The target is a MORN repeat variant from Chryseobacterium.

Target sequence: MKNLIVIFWCIFLLQSCKKEVSKQEDYMKIIQGKETNTTIIYKNGKLVSSEVFDKKQGYIDSKYVYKDGAVVKIYQYYPDKKVQSYSYLFKVPHNYTTTEYHKNGKVASEGEGDYYKANNLYLKRGEWIFYNKSGKPFSIYAFMHDGKKQYVKSEILFDTITGKIKKDTVFNPPFLLESGGFVPIKSSNSKNK

Starting binder sequence: DDDDDDAEIMRVFFGEDGNAYALLKKNGKYELVPIDEDSDDDSELGLQLIPYYMMLRWLRRRR

A model of the two together, with the target as the first chain:
């Protein structure tokens, strides 16, 4: 019985000798998908960026920047390579700030969201401000999600001339956004007119 | 002239051509209009369509 404890300790010590030994190389690989080709770039054996090529539209529509295995920046592009949106990680593990841009380079929207790398899923949350092409705010949308599906809680529209609220809608229940299209649900809660 | 305020948005979606559209109902008639993100239309309907287009575009890119 006494010698069994020594054998058990030796087994644990053998497991501790398993060390990572790898070559640190610069390389890239291309993942071909049904609708996209993704170019992934490694430096010193570490993932540093990826770019997504849309086969149907024929341009690179997004770029992901990595640090320590996390996506820290996300870019989306117009066909002419101008930035359509920019997101950055402000709180680990998945809290991001996003700015969207008009084609003229002015801010079109801004807000926060949660990006889930495992599912490639960015879900908006909280208040998002939308701006016209002259830079004037014209709406605020409040978003929510359950980690899978995207919902809209409320909508405020402004008169761009007076700055007064033209429409103030609270959706009850919050309505679902779907990639195949959606039907806005109108509430009877028109207030502050 | 004030009829734009009476239009009801029935659906917002991408067509097979890749362009975004809104299906409207105005005065009992259905109307399919393209959504032009470059439009200068400041009407309530015109302004409301832009955020909906941006929401739909955002969802489409999440593959």
């Amino acid at each position: 019985m006494k010698n069994l404890i020594v054998i058990f300790w030796c087994i644990f010590l053998l497991q501790s000798c398993k060390k990572e030994v790898s070559k640190q190389e610069d390389y890239m690989k291309i993942i071909q998908g049904k609708e996209t080709n993704t170019t992934i770039i490694y430096k010193n054996g570490k993932l540093v960026s990826s770019e997504v090529f849309d086969k149907k539209q024929g341009y690179i529509d997004s770029k992901y920047v990595y640090k320590d295995g996390a996506v820290v920046k996300i870019y989306q592009y117009y066909p002419d390579k101008k930035v359509q949106s920019y997101s950055y990680l402000f709180k680990v593990p998945h809290n991001y700030t996003t700015t969207e841009y008009h084609k003229n380079g002015k801010v079109a929207s801004e807000g926060e969201g949660d990006y889930y790398k495992a599912n490639n899923l960015y879900l908006k949350r909280g208040e998002w401000i939308f701006y016209n092409k002259s830079g004037k705010p014209f709406s605020i949308y409040a978003f929510m999600h359950d980690g899978k599906k995207q919902y809209v809680k409320s909508e405020i529209l402004f008169d761009t001339i007076t700055g007064k609220i033209k429409k103030d809608t609270v959706f009850n229940p919050p309505f679902l956004l779907e990639s195949g299209g959606f039907v806005p649900i109108k509430s009877s809660n028109s207030k502050n007119k | 002239d004030d009829d734009d305020d009476d239009a009801e948005i029935m659906r917002v979606f991408f067509g097979e051509d890749g362009n975004a559209y809104a299906l409207l109902k105005k005065n009992g008639k259905y109307e399919l209009v393209p959504i032009d993100e470059d439009s200068d239309d400041d009407s309530e309907l015109g302004l409301q369509l832009i955020p909906y287009y941006m929401m739909l575009r955002w969802l489409r890119r999440r593959r």

All structures and binding effects described here were predicted by computation, and none was measured in a laboratory.

The first round made F13L and L59R in the binder, and the design ranked lower than the start. F13, on the first strand, had only grazed target G180 and G181, while L59, in the helix, lay against target L177, E178 and S179. The mutant could not be placed reliably, so its contacts are unknown, but a charge may fit poorly beside L177.

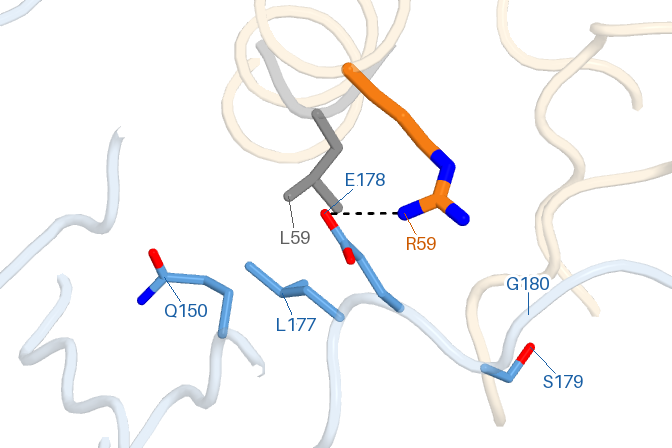
L59R is shown near target L177, E178 and S179, with the old side chain gray, the new one orange and target residues blue. The close-ups each come from a single predicted structure, whose polar contacts are dashed; the text follows the consensus of the predictions, so the two can differ.

M55F with W58F, both in the helix, was predicted to impair binding. M55 had nestled against target Y141, F143 and L177, and W58 had spanned target Q76, T98, E100, Y122 and K124. No dependable pose emerged. Phenylalanine is stiffer than methionine and smaller than tryptophan, so either swap could have spoiled the fit.

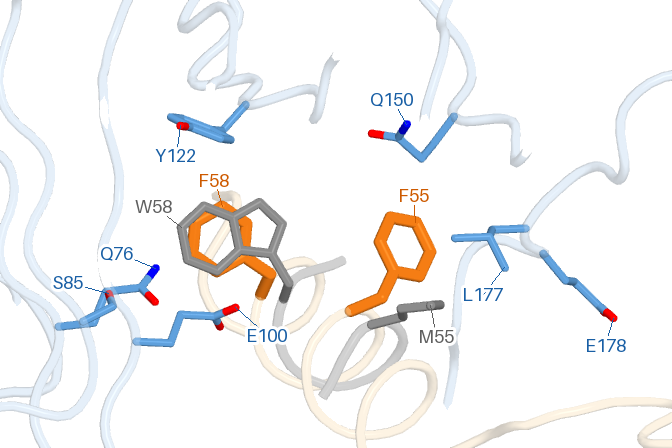
W58F and M55F are shown with target Q76, E100, Y122 and L177.

The strand mutations M10L and R11Q left the ranking essentially unchanged, and the start remained the incumbent. Position 10 was peripheral with either side chain. Glutamine gave up R11's hydrogen bond to the backbone of target G180, while binder V12 gained a backbone bond to target G181, perhaps in compensation.

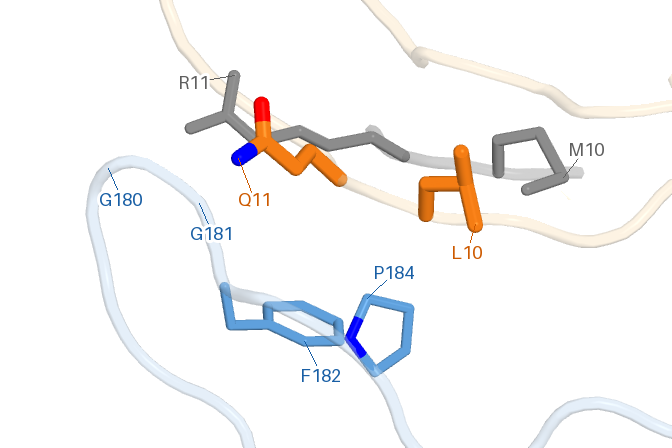
R11Q and M10L are shown with target G180, G181, F182 and P184.

With S39N and W58I, the modelled interaction got weaker. Loop residue S39 had bonded to target K133 through its backbone, which asparagine could also do in principle. The mutant's placement was uncertain, but losing the broad ring of W58 seems the likelier cause.

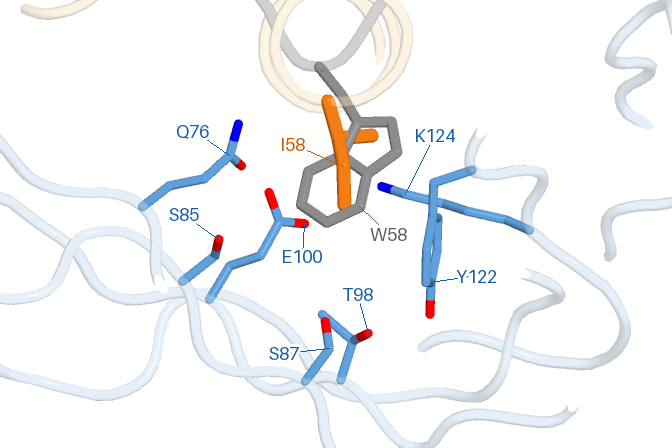
W58I is shown with target Q76, T98, E100, Y122 and K124.

V12L and R62S made no appreciable difference to predicted binding and were not kept. On the strand, L12 retained the backbone bond to target F182 and added side-chain contact with it. In the tail, S62 still touched target L121 but lost arginine's hydrogen bond to the backbone of target Y122. These changes may have offset each other.

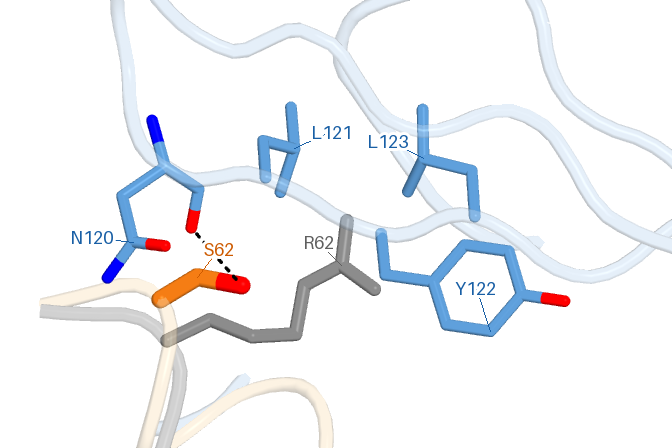
R62S is shown with target L121 and Y122.

Pairing F13L with D38N was predicted to destabilize the complex. Loop residue D38 had formed a salt bridge with target K103, which neutral asparagine cannot do. The model gave no trustworthy pose, and because F13L had now appeared in two lower-ranked designs, the lost charge need not be the explanation.

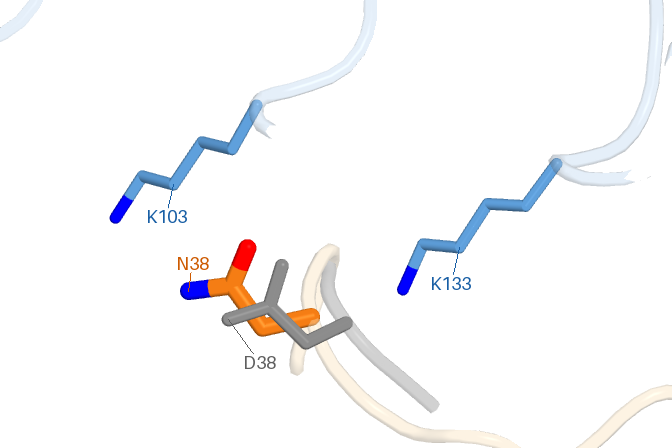
D38N is shown with target K103 and K133.

The next round, Q48M with L59H, ranked lower. In the helix, Q48 had hydrogen-bonded to target E155, and methionine has no equivalent donor. Histidine also put a polar ring where leucine had met target L177. Either could have hurt, though the new contacts could not be established.

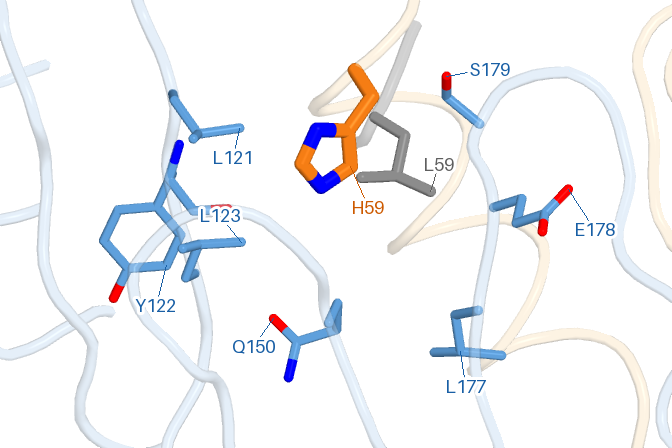
L59H is shown with target L177, E178 and S179.

Y52V and R63H together weakened the modelled interaction. From the helix, Y52 had touched target Y141, F182 and P184 and hydrogen-bonded to target E155, while the terminal R63 had formed salt bridges with target E35 and D54. The pose was unresolved, but valine lacks tyrosine's reach and histidine is mostly uncharged.

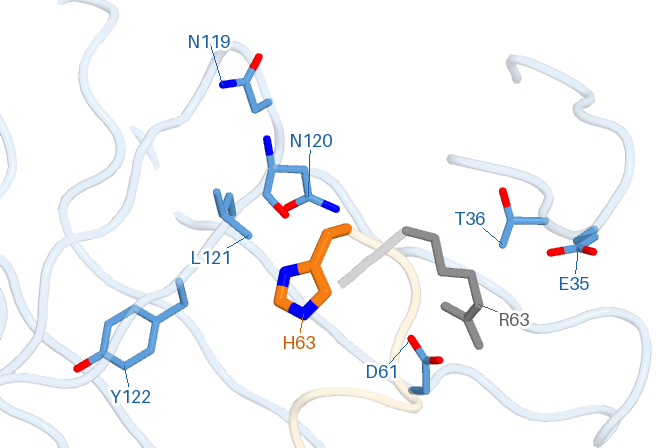
R63H is shown with target E35, N120 and L121.

V12Y with E44W was predicted to impair binding severely. V12 had paired its backbone with target F182, and E44, in the helix, sat loosely near target L157, K166 and K167. With no reliable pose, crowding by the large rings and removal of an acid near two lysines are only possible explanations.

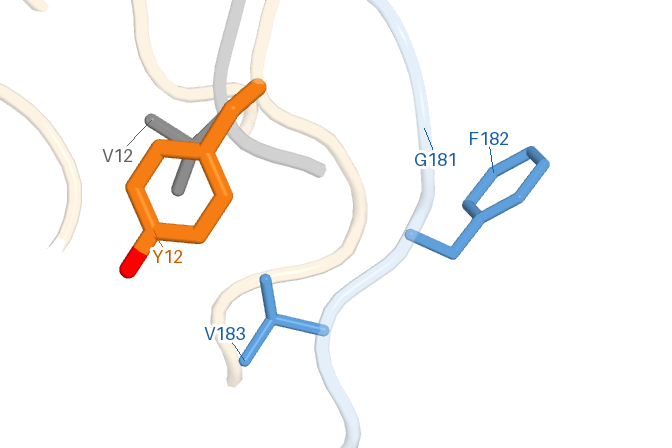
V12Y is shown with target G181, F182 and V183.

A design carrying E37W and L47I also ranked far lower. Loop residue E37 had hydrogen-bonded to target Y78 and rested against target K103, and L47 had met target F138 from the helix. Tryptophan may suit that polar spot badly, and isoleucine favors helices less than leucine does, but the placement was too uncertain to tell.

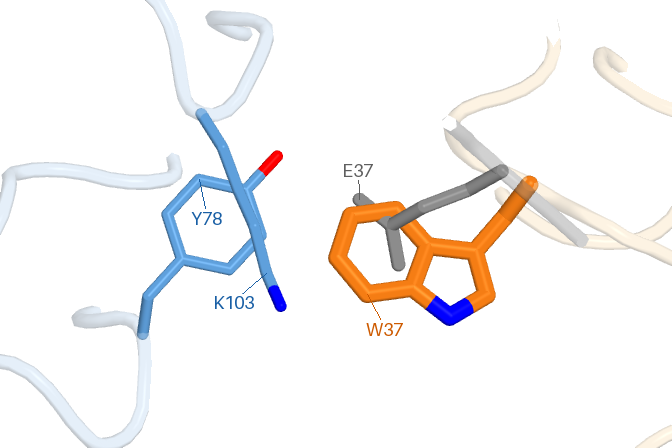
E37W is shown with target Y78 and K103.

The helix mutations Q48R and R60Y were predicted to stabilize the complex greatly, and this design became the incumbent. R48 turned glutamine's hydrogen bond with target E155 into a salt bridge, although it came close to the like charge of target K167. Where R60 had hardly reached the target, Y60 lay against target G181 and F182 and hydrogen-bonded to the backbone of G180 and G181.

The binder also shifted: V12 lost its backbone bond to target F182, and F14 formed one with target V183. Both mutations plausibly helped, but their shares could not be separated.

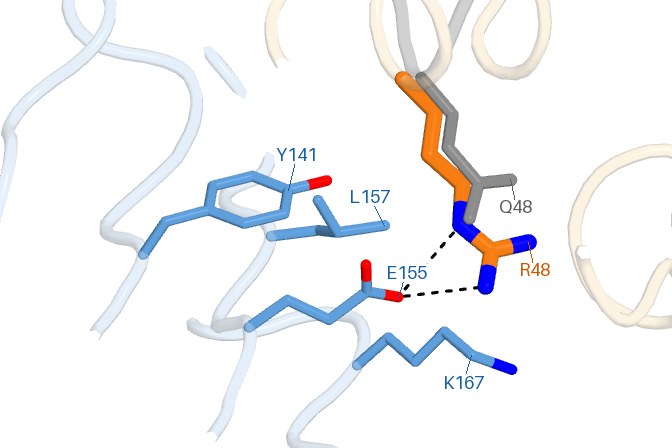
Q48R is shown with target Y141, E155, L157 and K167.

Adding E16D and Y52F made the modelled interaction much weaker. Loop residue E16 had lain along target F182, V183 and P184, with a backbone bond to V183, whereas the shorter aspartate touched only target K186. F52 kept tyrosine's contacts with target Y141 and F175 but lost the hydrogen bond to target E155. The pose moved and binder F14 lost its backbone pairing too, suggesting that the grip on this target loop had loosened.

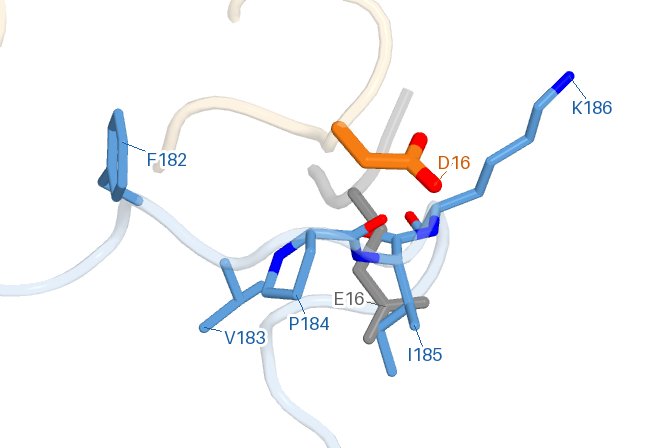
E16D is shown with target F182, V183, P184 and K186.

M10I with P51A ranked higher and was carried forward. Position 10 only brushed target F175 before and after, and A51 met the same target rings as proline had: F130, F138 and Y141. These contacts do not explain the gain, though alanine restores a backbone NH and may have steadied the helix. Elsewhere, binder E37 and D40 gained salt bridges to target K103 and K133, respectively.

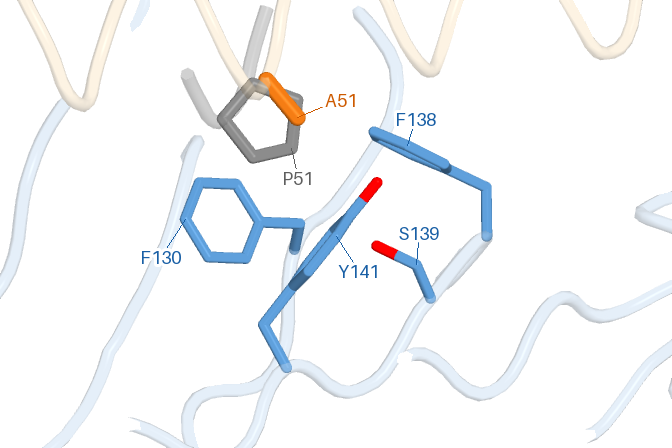
P51A is shown with target F130, F138 and Y141.

Y52F combined with R61T was predicted to improve binding, giving a new incumbent. F52 stayed against target Y141 and F175 but lost touch with target L177. In the tail, T61 gave up arginine's hydrogen bonds to target Y59 and Q84 and its salt bridge to target D61, so the contacts offer little reason for the gain.

Y52 had already lost its bond to target E155 in the preceding incumbent, which may have made its hydroxyl dispensable. The earlier drop with Y52F could therefore have reflected either E16D or the different background.

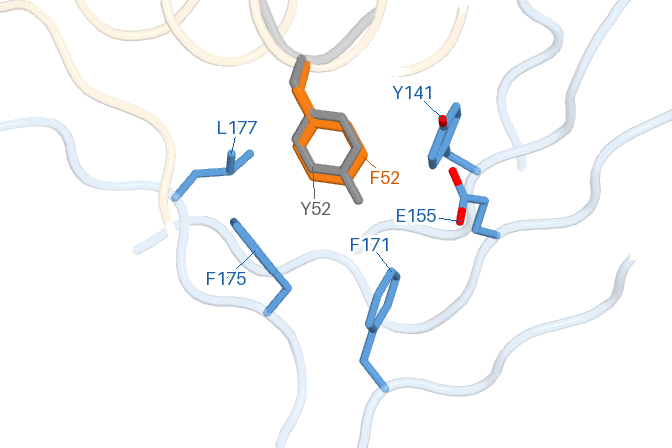
Y52F is shown with target Y141, E155, F175 and L177.

Two helix mutations, E44D and L59S, were predicted to destabilize the complex. E44 had by now formed salt bridges with target K166 and K167, and the shorter D44 reached only K166. S59 gained a hydrogen bond to the backbone of target E178 but lost leucine's contacts with target Q150 and L177. Side-chain reach may matter at both positions.

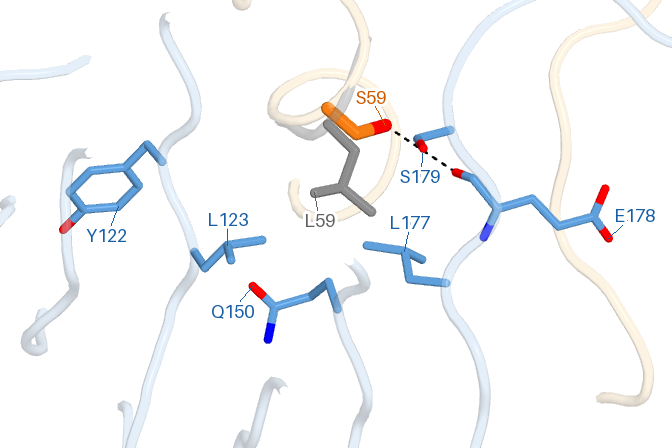
L59S is shown with target Q150, L177, E178 and S179.

With D6V and Y21A, the ranking fell sharply. Valine removed the salt bridge between D6, in the opening loop, and target K167. On the second strand, Y21 had rested on target I185, while alanine made no lasting contact. The binder shifted and lost contacts at I9, R11 and F13, so the replaced residues may have helped hold its strands in position.

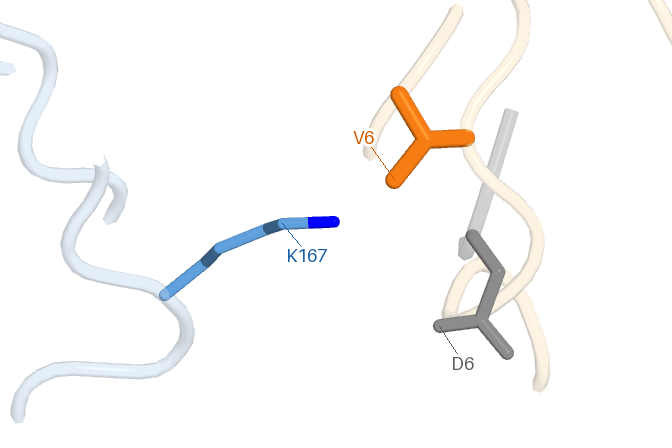
D6V is shown with target K167.

M55E and R57K, in the helix, were predicted to impair binding heavily. E55 formed a salt bridge with target K124 but abandoned methionine's contacts with target F130, Y141 and F143. K57 kept arginine's contact with target Q84 and added a hydrogen bond to target Y59. Introducing a charge beside the aromatic patch was probably the costlier change, especially as binder A51 and M54 also lost aromatic contacts.

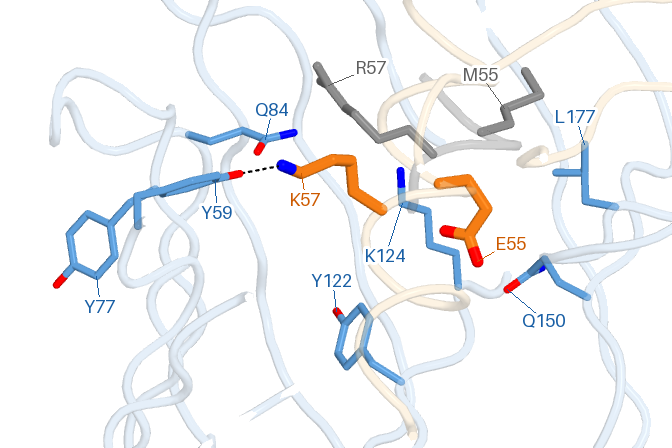
M55E and R57K are shown with target Y59, Q84, K124 and L177.

The best design carried M10I, Q48R, P51A, Y52F, R60Y and R61T. It ranked far higher than the start, and its interface was predicted with confidence.

Final binder sequence: DDDDDDAEIIRVFFGEDGNAYALLKKNGKYELVPIDEDSDDDSELGLRLIAFYMMLRWLYTRR

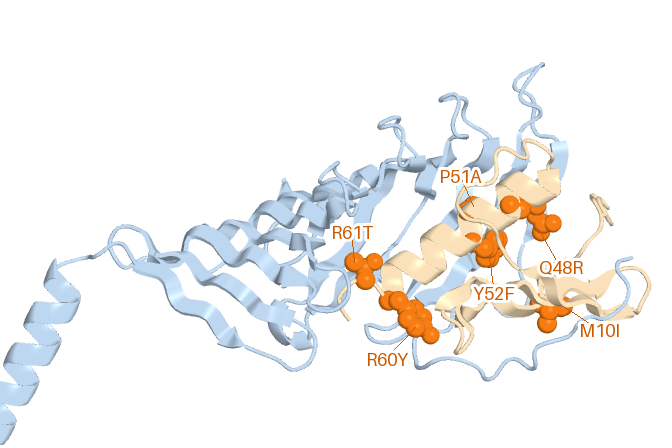
The whole final complex is shown with the target pale blue, the binder pale orange and the side chains that differ from the start as orange spheres.

Because mutations came in pairs, the preferences at single positions remain inferences. The predictions favor a helix with a nonpolar face: L47, a small A51, F52, M54 and M55 against the target's aromatic patch of F130, F138, Y141, F143 and F175. They also favor tryptophan at 58 between target E100 and Y122, and leucine at 59 beside target L177. The target loop from G180 to I185 appears best held by tyrosines at 60 and 21, together with backbone bonds from F14 and E16.

Around this core, the predictions favor complementary charges: R48 for target E155, D6 and a full-length E44 for target K166 and K167, and E37 and D38 for target K103. They disfavor designs that shrink W58 or Y21, put charged or polar side chains at 55 or 59, shorten the glutamates at 16 or 44, or replace the acids at 37 and 44 with bulky rings.